# Reshaping a minibinder for acyl carrier protein

Our target was acyl carrier protein, which carries growing acyl chains during fatty acid synthesis. The site was largely helical, a stretch of nonpolar side chains with two tryptophans at one end and charged residues along its edge.

The target sequence: MLNERIKNALHVLNQEVNSIDKSTDRYKVMHEIKQELESINKGEWWYLQPEYQTRELNDVEKEIVKFITTRYCDTSENDVSANFNLTKLEVEEKFNFDWLDWLEMVMELEEKFNVEVDEKFENNETKLYELAEHIQNML

The 71-residue starting binder: QSMILTPKDEEVISRVIYIVAGEPDLTIKLLNIKEVIDKYKNELSNLGLKIVDKMFEKAEKYQKIEAARLQ

Predicted structure:
Amino acid sequence: MLNERIKNALHVLNQEVNSIDKSTDRYKVMHEIKQELESINKGEWWYLQPEYQTRELNDVEKEIVKFITTRYCDTSENDVSANFNLTKLEVEEKFNFDWLDWLEMVMELEEKFNVEVDEKFENNETKLYELAEHIQNML
Amino acid sequence: QSMILTPKDEEVISRVIYIVAGEPDLTIKLLNIKEVIDKYKNELSNLGLKIVDKMFEKAEKYQKIEAARLQ
């Protein structure tokens, strides 16, 4: 069982993370490692593959990359395309989205592709690839 | 796609997680993680190795920040 040993270790890590001062570097490293392992536990292994960074983007992914690179000129298309495993919250931090930018991105995607995106994709835990897959599946 | 961890991958990843959870000193944590990776790297799948390397990278990031702050 892939998850049994890792689940037990993650449980211990989570208990320790919850018991320490959140401002410390110790907390920050433990928290970031916990989040990475939770992504792995959700089956998000593909972003660790070399092929991910050179993949051909679909039309929805291209529009997302275009939106982000247009608004944050310090990033490249490759940097955006390599980071579709990031959550809404992480995207906002990494690409300096203001409080409306995610919503504006979703609205532009809805208009471009003539779809309605479910409100659940406004959650801070929503990943870019989940949004992209959702829209792609409606085409 | 070969997105499955082996039993050895799970064993080693778990050991690194326990080091992360248990060792309060970031420098010692980093050294202990490195020791485990070096000992087992030839027994890990490519996926298992990438996962432990990622954990090491995150620990190294904060050890460097702490060292710069303290010295």

Nothing here was measured in an experiment: all structures and binding outcomes were computed predictions. Each variant was made from the working design, the best one up to that point.

## V20L/A21G/E66V

We began with three swaps. In the binder's first helix, Val20 touched target Met30 and Ile33, and Ala21 touched target Leu13. In its third helix, Glu66 sat near the like-charged target Asp25.

The combination was predicted to be severely damaging. The model could not place the binder reliably. Disturbed packing or a glycine-loosened helix could have been responsible, but no swap was isolated.

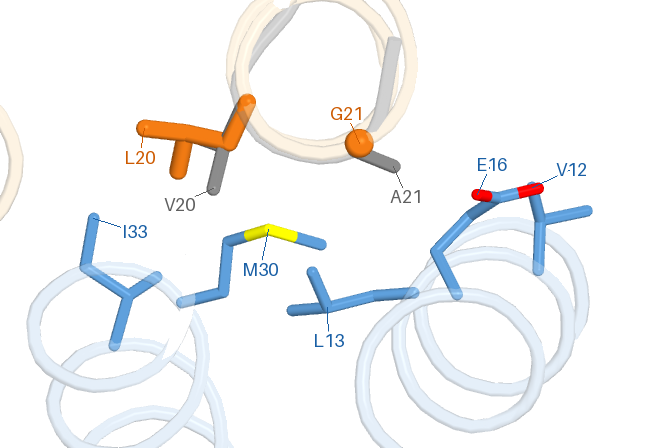
Binder swaps A21G and V20L near target Leu13, Met30 and Ile33, with old side chains gray, new ones orange and target residues blue. These views use one predicted model apiece and draw its polar contacts as dashes; the discussion ignores those that don't recur across predictions.

## M3F

Met3, in the binder's opening loop, rested against target Trp46 and Gln49. Phenylalanine was predicted to be tolerated. Its ring also reached target Trp45, to no evident benefit, and Met3 stayed.

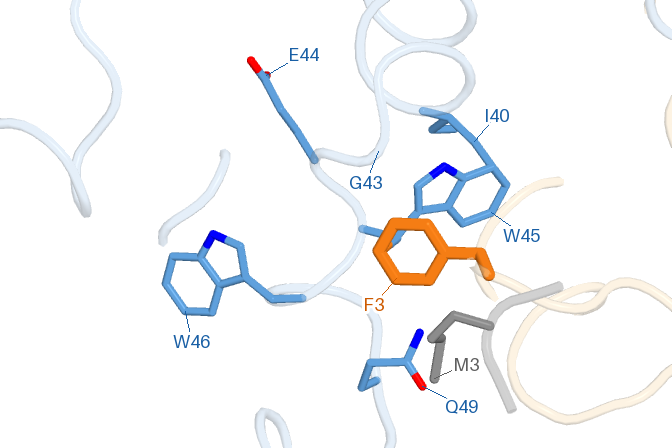
Binder swap M3F beside target Trp45, Trp46 and Gln49.

## A21P

Next, binder Ala21, against target Leu13, changed on its own. By the model, this variant was far less likely to bind, and no dependable complex emerged. Proline lacks the backbone hydrogen that helices use for bonding, so it probably distorted this one.

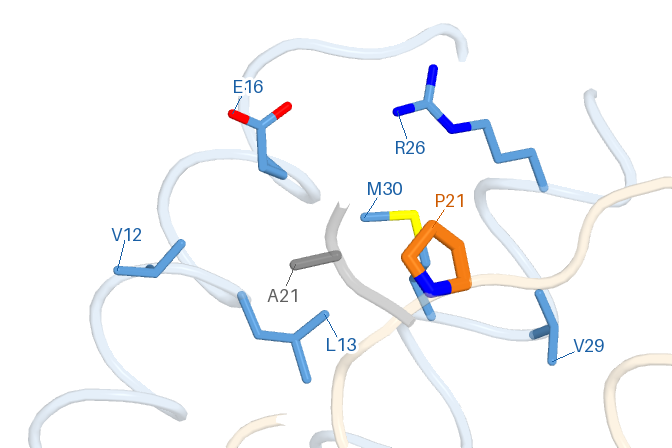
Binder swap A21P near target Val12, Leu13 and Arg26.

## I51K

Ile51, in the binder's third helix, lay against target Ile40 and Trp45. Lysine was predicted to be damaging and left the binder's placement uncertain. The likely cost was pushing a charge into a nonpolar patch.

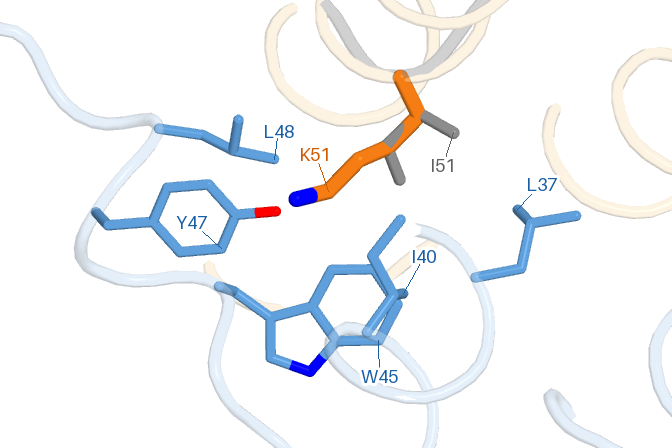
Binder swap I51K near target Leu37, Ile40 and Trp45.

## L47F

One turn away, binder Leu47 touched target Trp45 and Leu48. Phenylalanine was predicted to be advantageous, and it entered the working design.

The ring kept only the Trp45 contact, while binder Lys50 shifted onto that same tryptophan. Aromatic packing may have outweighed the loss of a hydrogen bond and a salt bridge elsewhere.

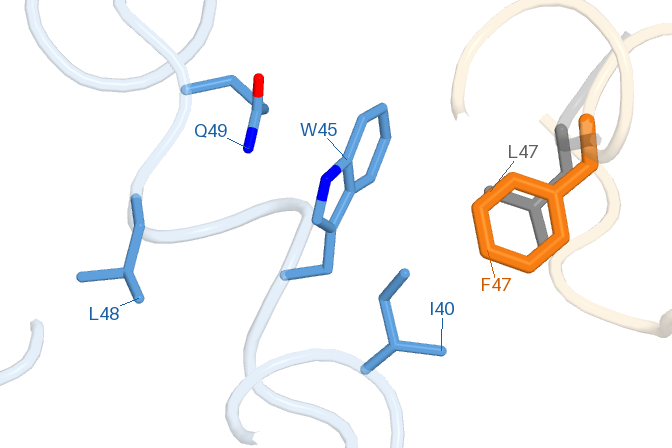
Binder swap L47F beside target Trp45 and Leu48.

## K50M

What about binder Lys50, now lying on target Trp45? Methionine left the predicted binding about level and was not kept. It touched Trp45 too, suggesting that either long side chain could serve. Meanwhile, binder Met3 gained contact with that ring and Phe47 lost it.

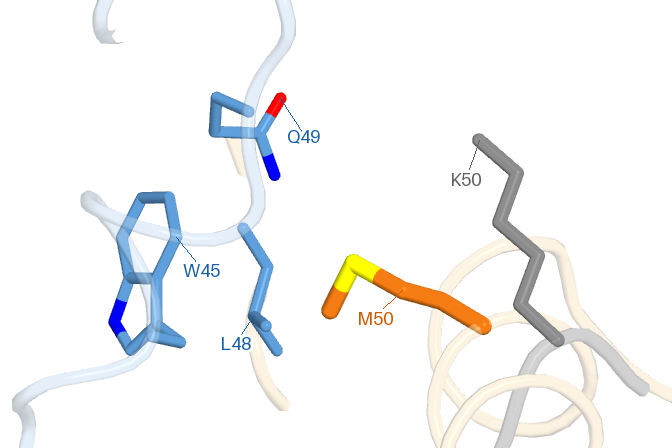
Binder swap K50M near target Trp45, Leu48 and Gln49.

## V52A

Val52, in the binder's third helix, made no lasting contact with the target. Trimming it to alanine was predicted to be highly damaging.

Alanine made no steady contact either, but binder Lys50 left target Trp45, and binder Lys58 lost a salt bridge to target Glu36. Perhaps valine supported the fold that positioned them.

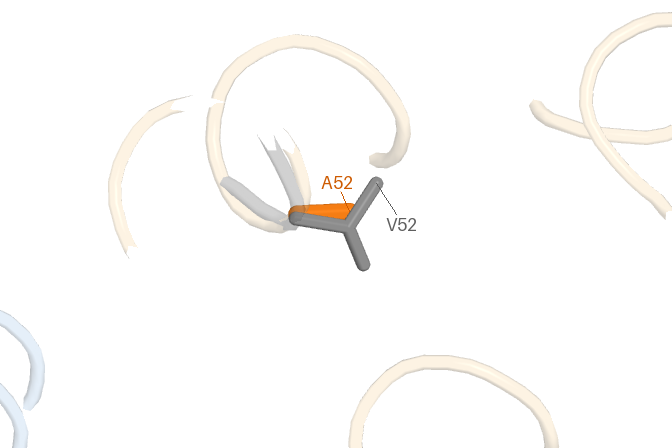
Binder swap V52A, with no target residue near enough to draw.

## E10F/A21W/K29I

Binder Glu10 hydrogen-bonded to target Asn3 and touched Ile6. Binder Ala21 met target Leu13, and binder Lys29 sat near another positive charge, target Arg26.

The model rated this variant much less likely to bind and found no convincing arrangement. Tryptophan may have overfilled alanine's space, though either companion swap could also have hurt.

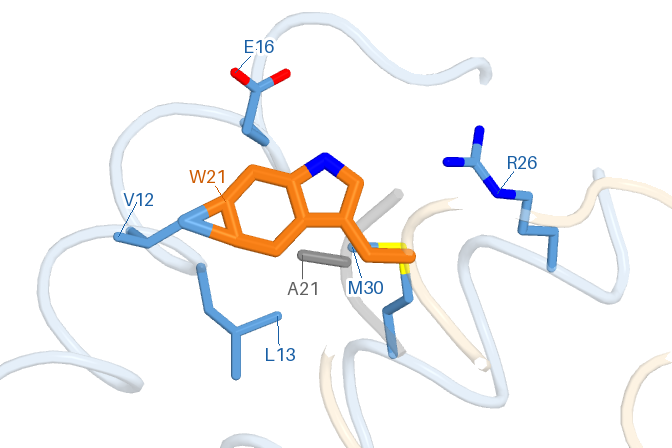
Binder swap A21W near target Leu13, Arg26 and Met30.

## M3F again

In the working design, binder Met3 now touched only target Trp46. Phenylalanine again made little predicted difference and was set aside. It simply reproduced that contact.

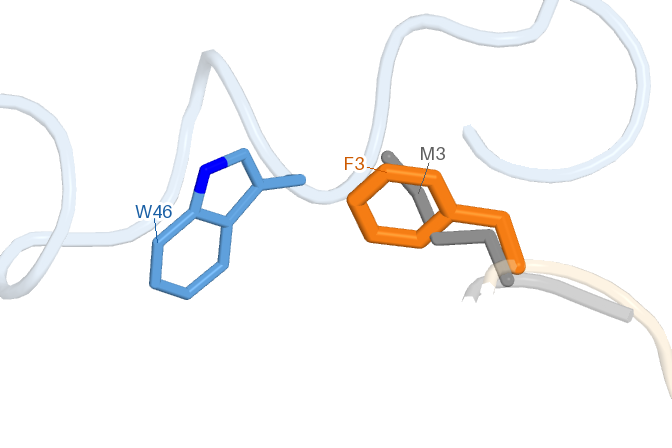
Binder swap M3F beside target Trp46.

## I13V/Y18W/L26F

Binder Ile13 touched target Ile6, binder Tyr18 covered target Ala9 and Val12, and binder Leu26 met target Asp25. Together, these swaps were predicted to be very damaging, leaving no trustworthy placement. The larger rings may have crowded the interface, but their effects could not be separated from valine's.

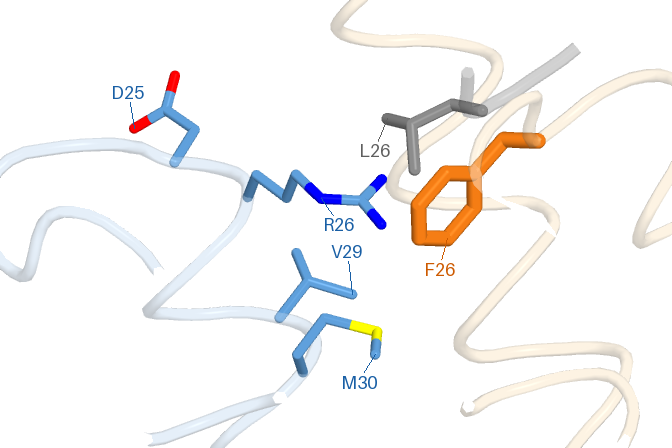
Binder swap L26F near target Asp25, Arg26 and Val29.

## E10D/L31I/K54N

Binder Glu10 contacted target Asn3 and Ile6, binder Leu31 had no steady partner, and binder Lys54 lay across target Glu36 and Trp45. This trio was predicted to be tolerated, and it was not carried forward.

Asp10 hydrogen-bonded to the target backbone at Arg5 and Ile6, and Asn54 to target Glu36 and Gln49. These bonds may only have offset the contacts given up.

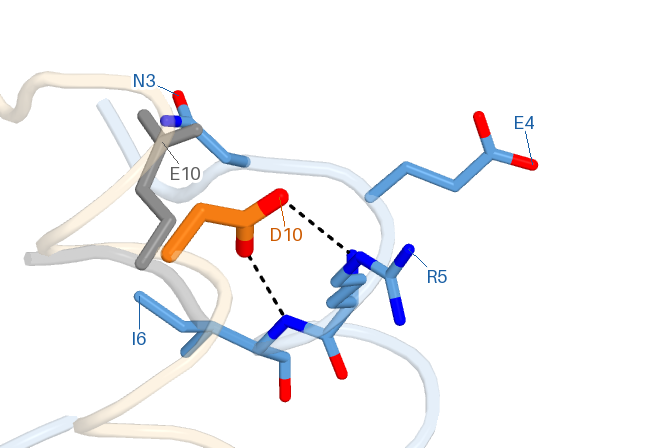
Binder swap E10D beside target Asn3, Arg5 and Ile6.

## L5F

Leu5, in the binder's opening loop, only grazed target Leu2 and Ile6. With phenylalanine, the variant was less likely to bind, by the model.

The ring settled against both and reached target Ile40, but binder Glu10 lost target Ile6 and binder Lys50 lost target Trp45. Filling one gap may have disturbed the surrounding fit.

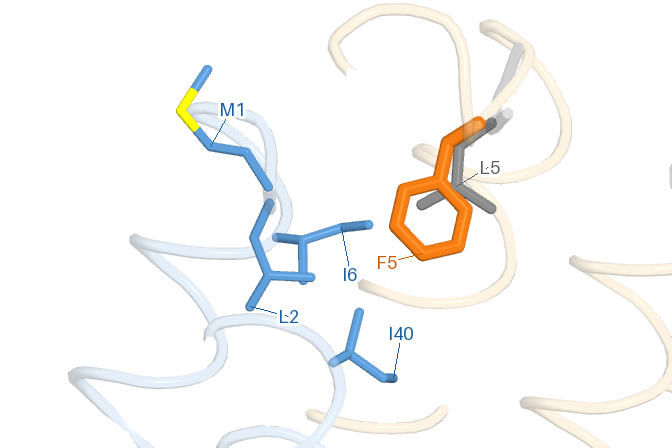
Binder swap L5F near target Leu2, Ile6 and Ile40.

## E10D

Here binder Glu10, next to target Asn3 and Ile6, was shortened alone. The predicted effect was neutral, so glutamate stayed. Aspartate traded the Asn3 hydrogen bond for bonds to the target backbone at Glu4, Arg5 and Ile6. Acidic side chains suit the start of a helix, and apparently either length served.

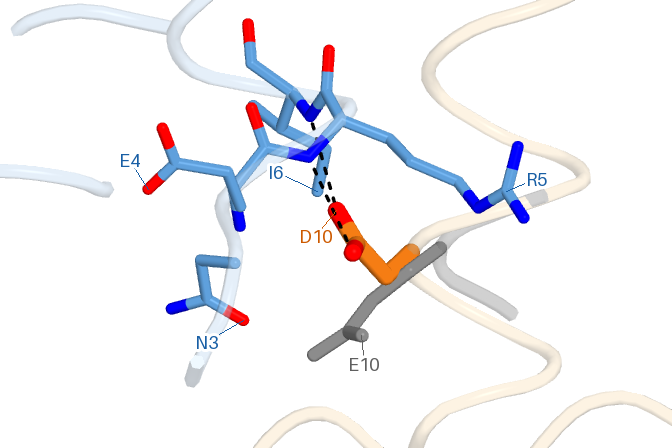
Binder swap E10D beside target Asn3, Glu4, Arg5 and Ile6.

## I13M

Binder Ile13 leaned on target Ile6. Methionine was predicted to be tolerated, without displacing the working design. It held the same contact, plausibly because it offered similar nonpolar bulk.

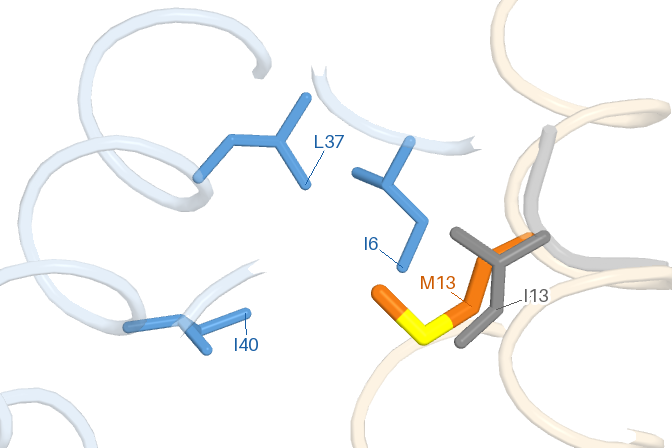
Binder swap I13M near target Ile6, Leu37 and Ile40.

## M3F/K34Q/K54N

Binder Met3 touched target Trp46, binder Lys34 had no regular target contact, and binder Lys54 touched target Glu36 and Trp45. The combination was predicted to be advantageous, and all three swaps joined the working design.

Phe3 now nestled among target Ile40, Gly43, Trp45, Trp46 and Tyr47, with a backbone hydrogen bond to Tyr47. Asn54 hydrogen-bonded to target Glu36 and Gln49, and binder Ser2 to target Glu133. Gln34 stayed off the interface.

Recall that M3F had been neutral alone, as had K54N in other company. The swaps may have cooperated to reseat the loop, but K34Q was never tried separately, so none could take the credit.

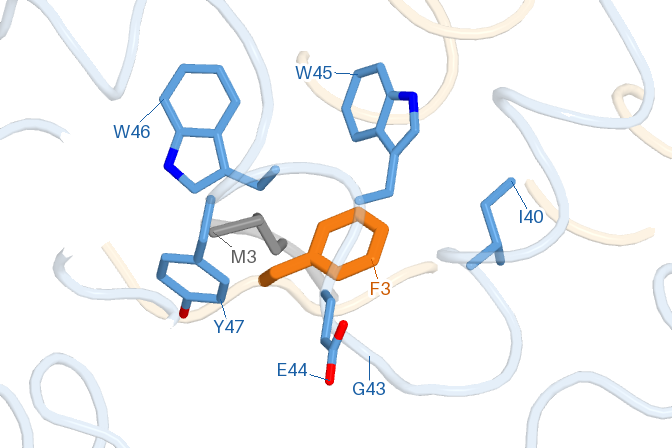
Binder swap M3F among target Ile40, Gly43, Trp45, Trp46 and Tyr47.

## S2N/E10D/N42D

Binder Ser2 hydrogen-bonded to target Glu133, binder Glu10 touched target Asn3 and Ile6, and binder Asn42 had no stable partner. The model judged this variant less likely to bind.

Asp10 found the target backbone again, but Asn2 lost the Glu133 bond, and binder Phe3 let go of target Gly43 and Tyr47. Since E10D alone had been tolerated, a loosened opening loop seemed the likelier cause.

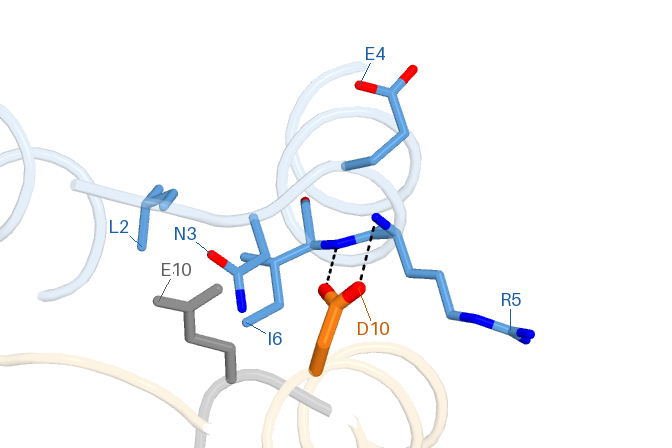
Binder swap E10D near target Asn3, Arg5 and Ile6.

## E10D/I13V/E23M

Binder Glu10 touched target Asn3 and Ile6, binder Ile13 also met Ile6, and Glu23, in a binder loop, brushed target Arg26. These swaps were predicted to be damaging.

Asp10 bonded to the target backbone, while Val13 and Met23 kept the old contacts. Yet the opening loop again lost its bonds to target Glu133 and Tyr47. That may have been the cost, though the contacts did not reveal which swap caused it.

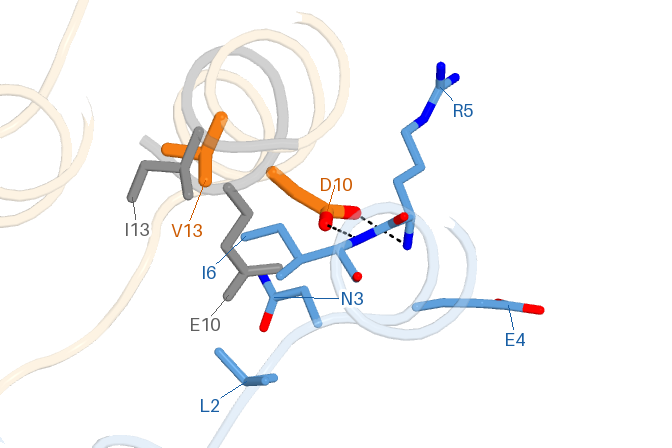
Binder swaps E10D and I13V near target Asn3, Arg5 and Ile6.

## The design with M3F/K34Q/L47F/K54N

The best design overall carried these four swaps. By the model, it was far more likely to bind than the starting binder, and its interface was predicted with confidence.

Its sequence: QSFILTPKDEEVISRVIYIVAGEPDLTIKLLNIQEVIDKYKNELSNFGLKIVDNMFEKAEKYQKIEAARLQ

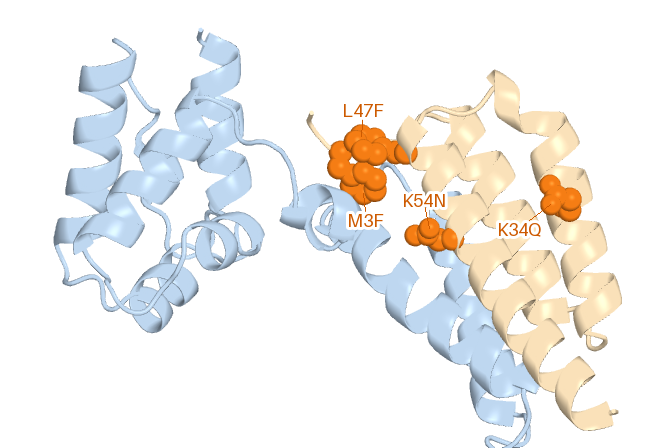
The whole final complex, with the target pale blue, the binder pale orange and the side chains changed from the start as orange spheres.

So what did this target want? The predictions favored a nonpolar center, with binder Ile13, Ile17, Tyr18, Val20, Ala21, Ile51 and Met55 covering the target's helices. At the target's Trp45 and Trp46, they favored aromatic rings at binder positions 47 and 3, the latter only alongside Gln34 and the hydrogen-bonding Asn54. Around the edge, binder Ser2 bonded to target Glu133, and binder Lys58, Lys61 and Arg69 paired with target Glu36, Glu32 and Asp25, though those three were never varied.

The predictions argued against lysine at binder position 51, phenylalanine at 5, alanine at 52 and changes that unseated the opening loop. They also favored keeping a small, helix-friendly alanine at 21, since every variant that replaced it, alone or in company, fared far worse in the model.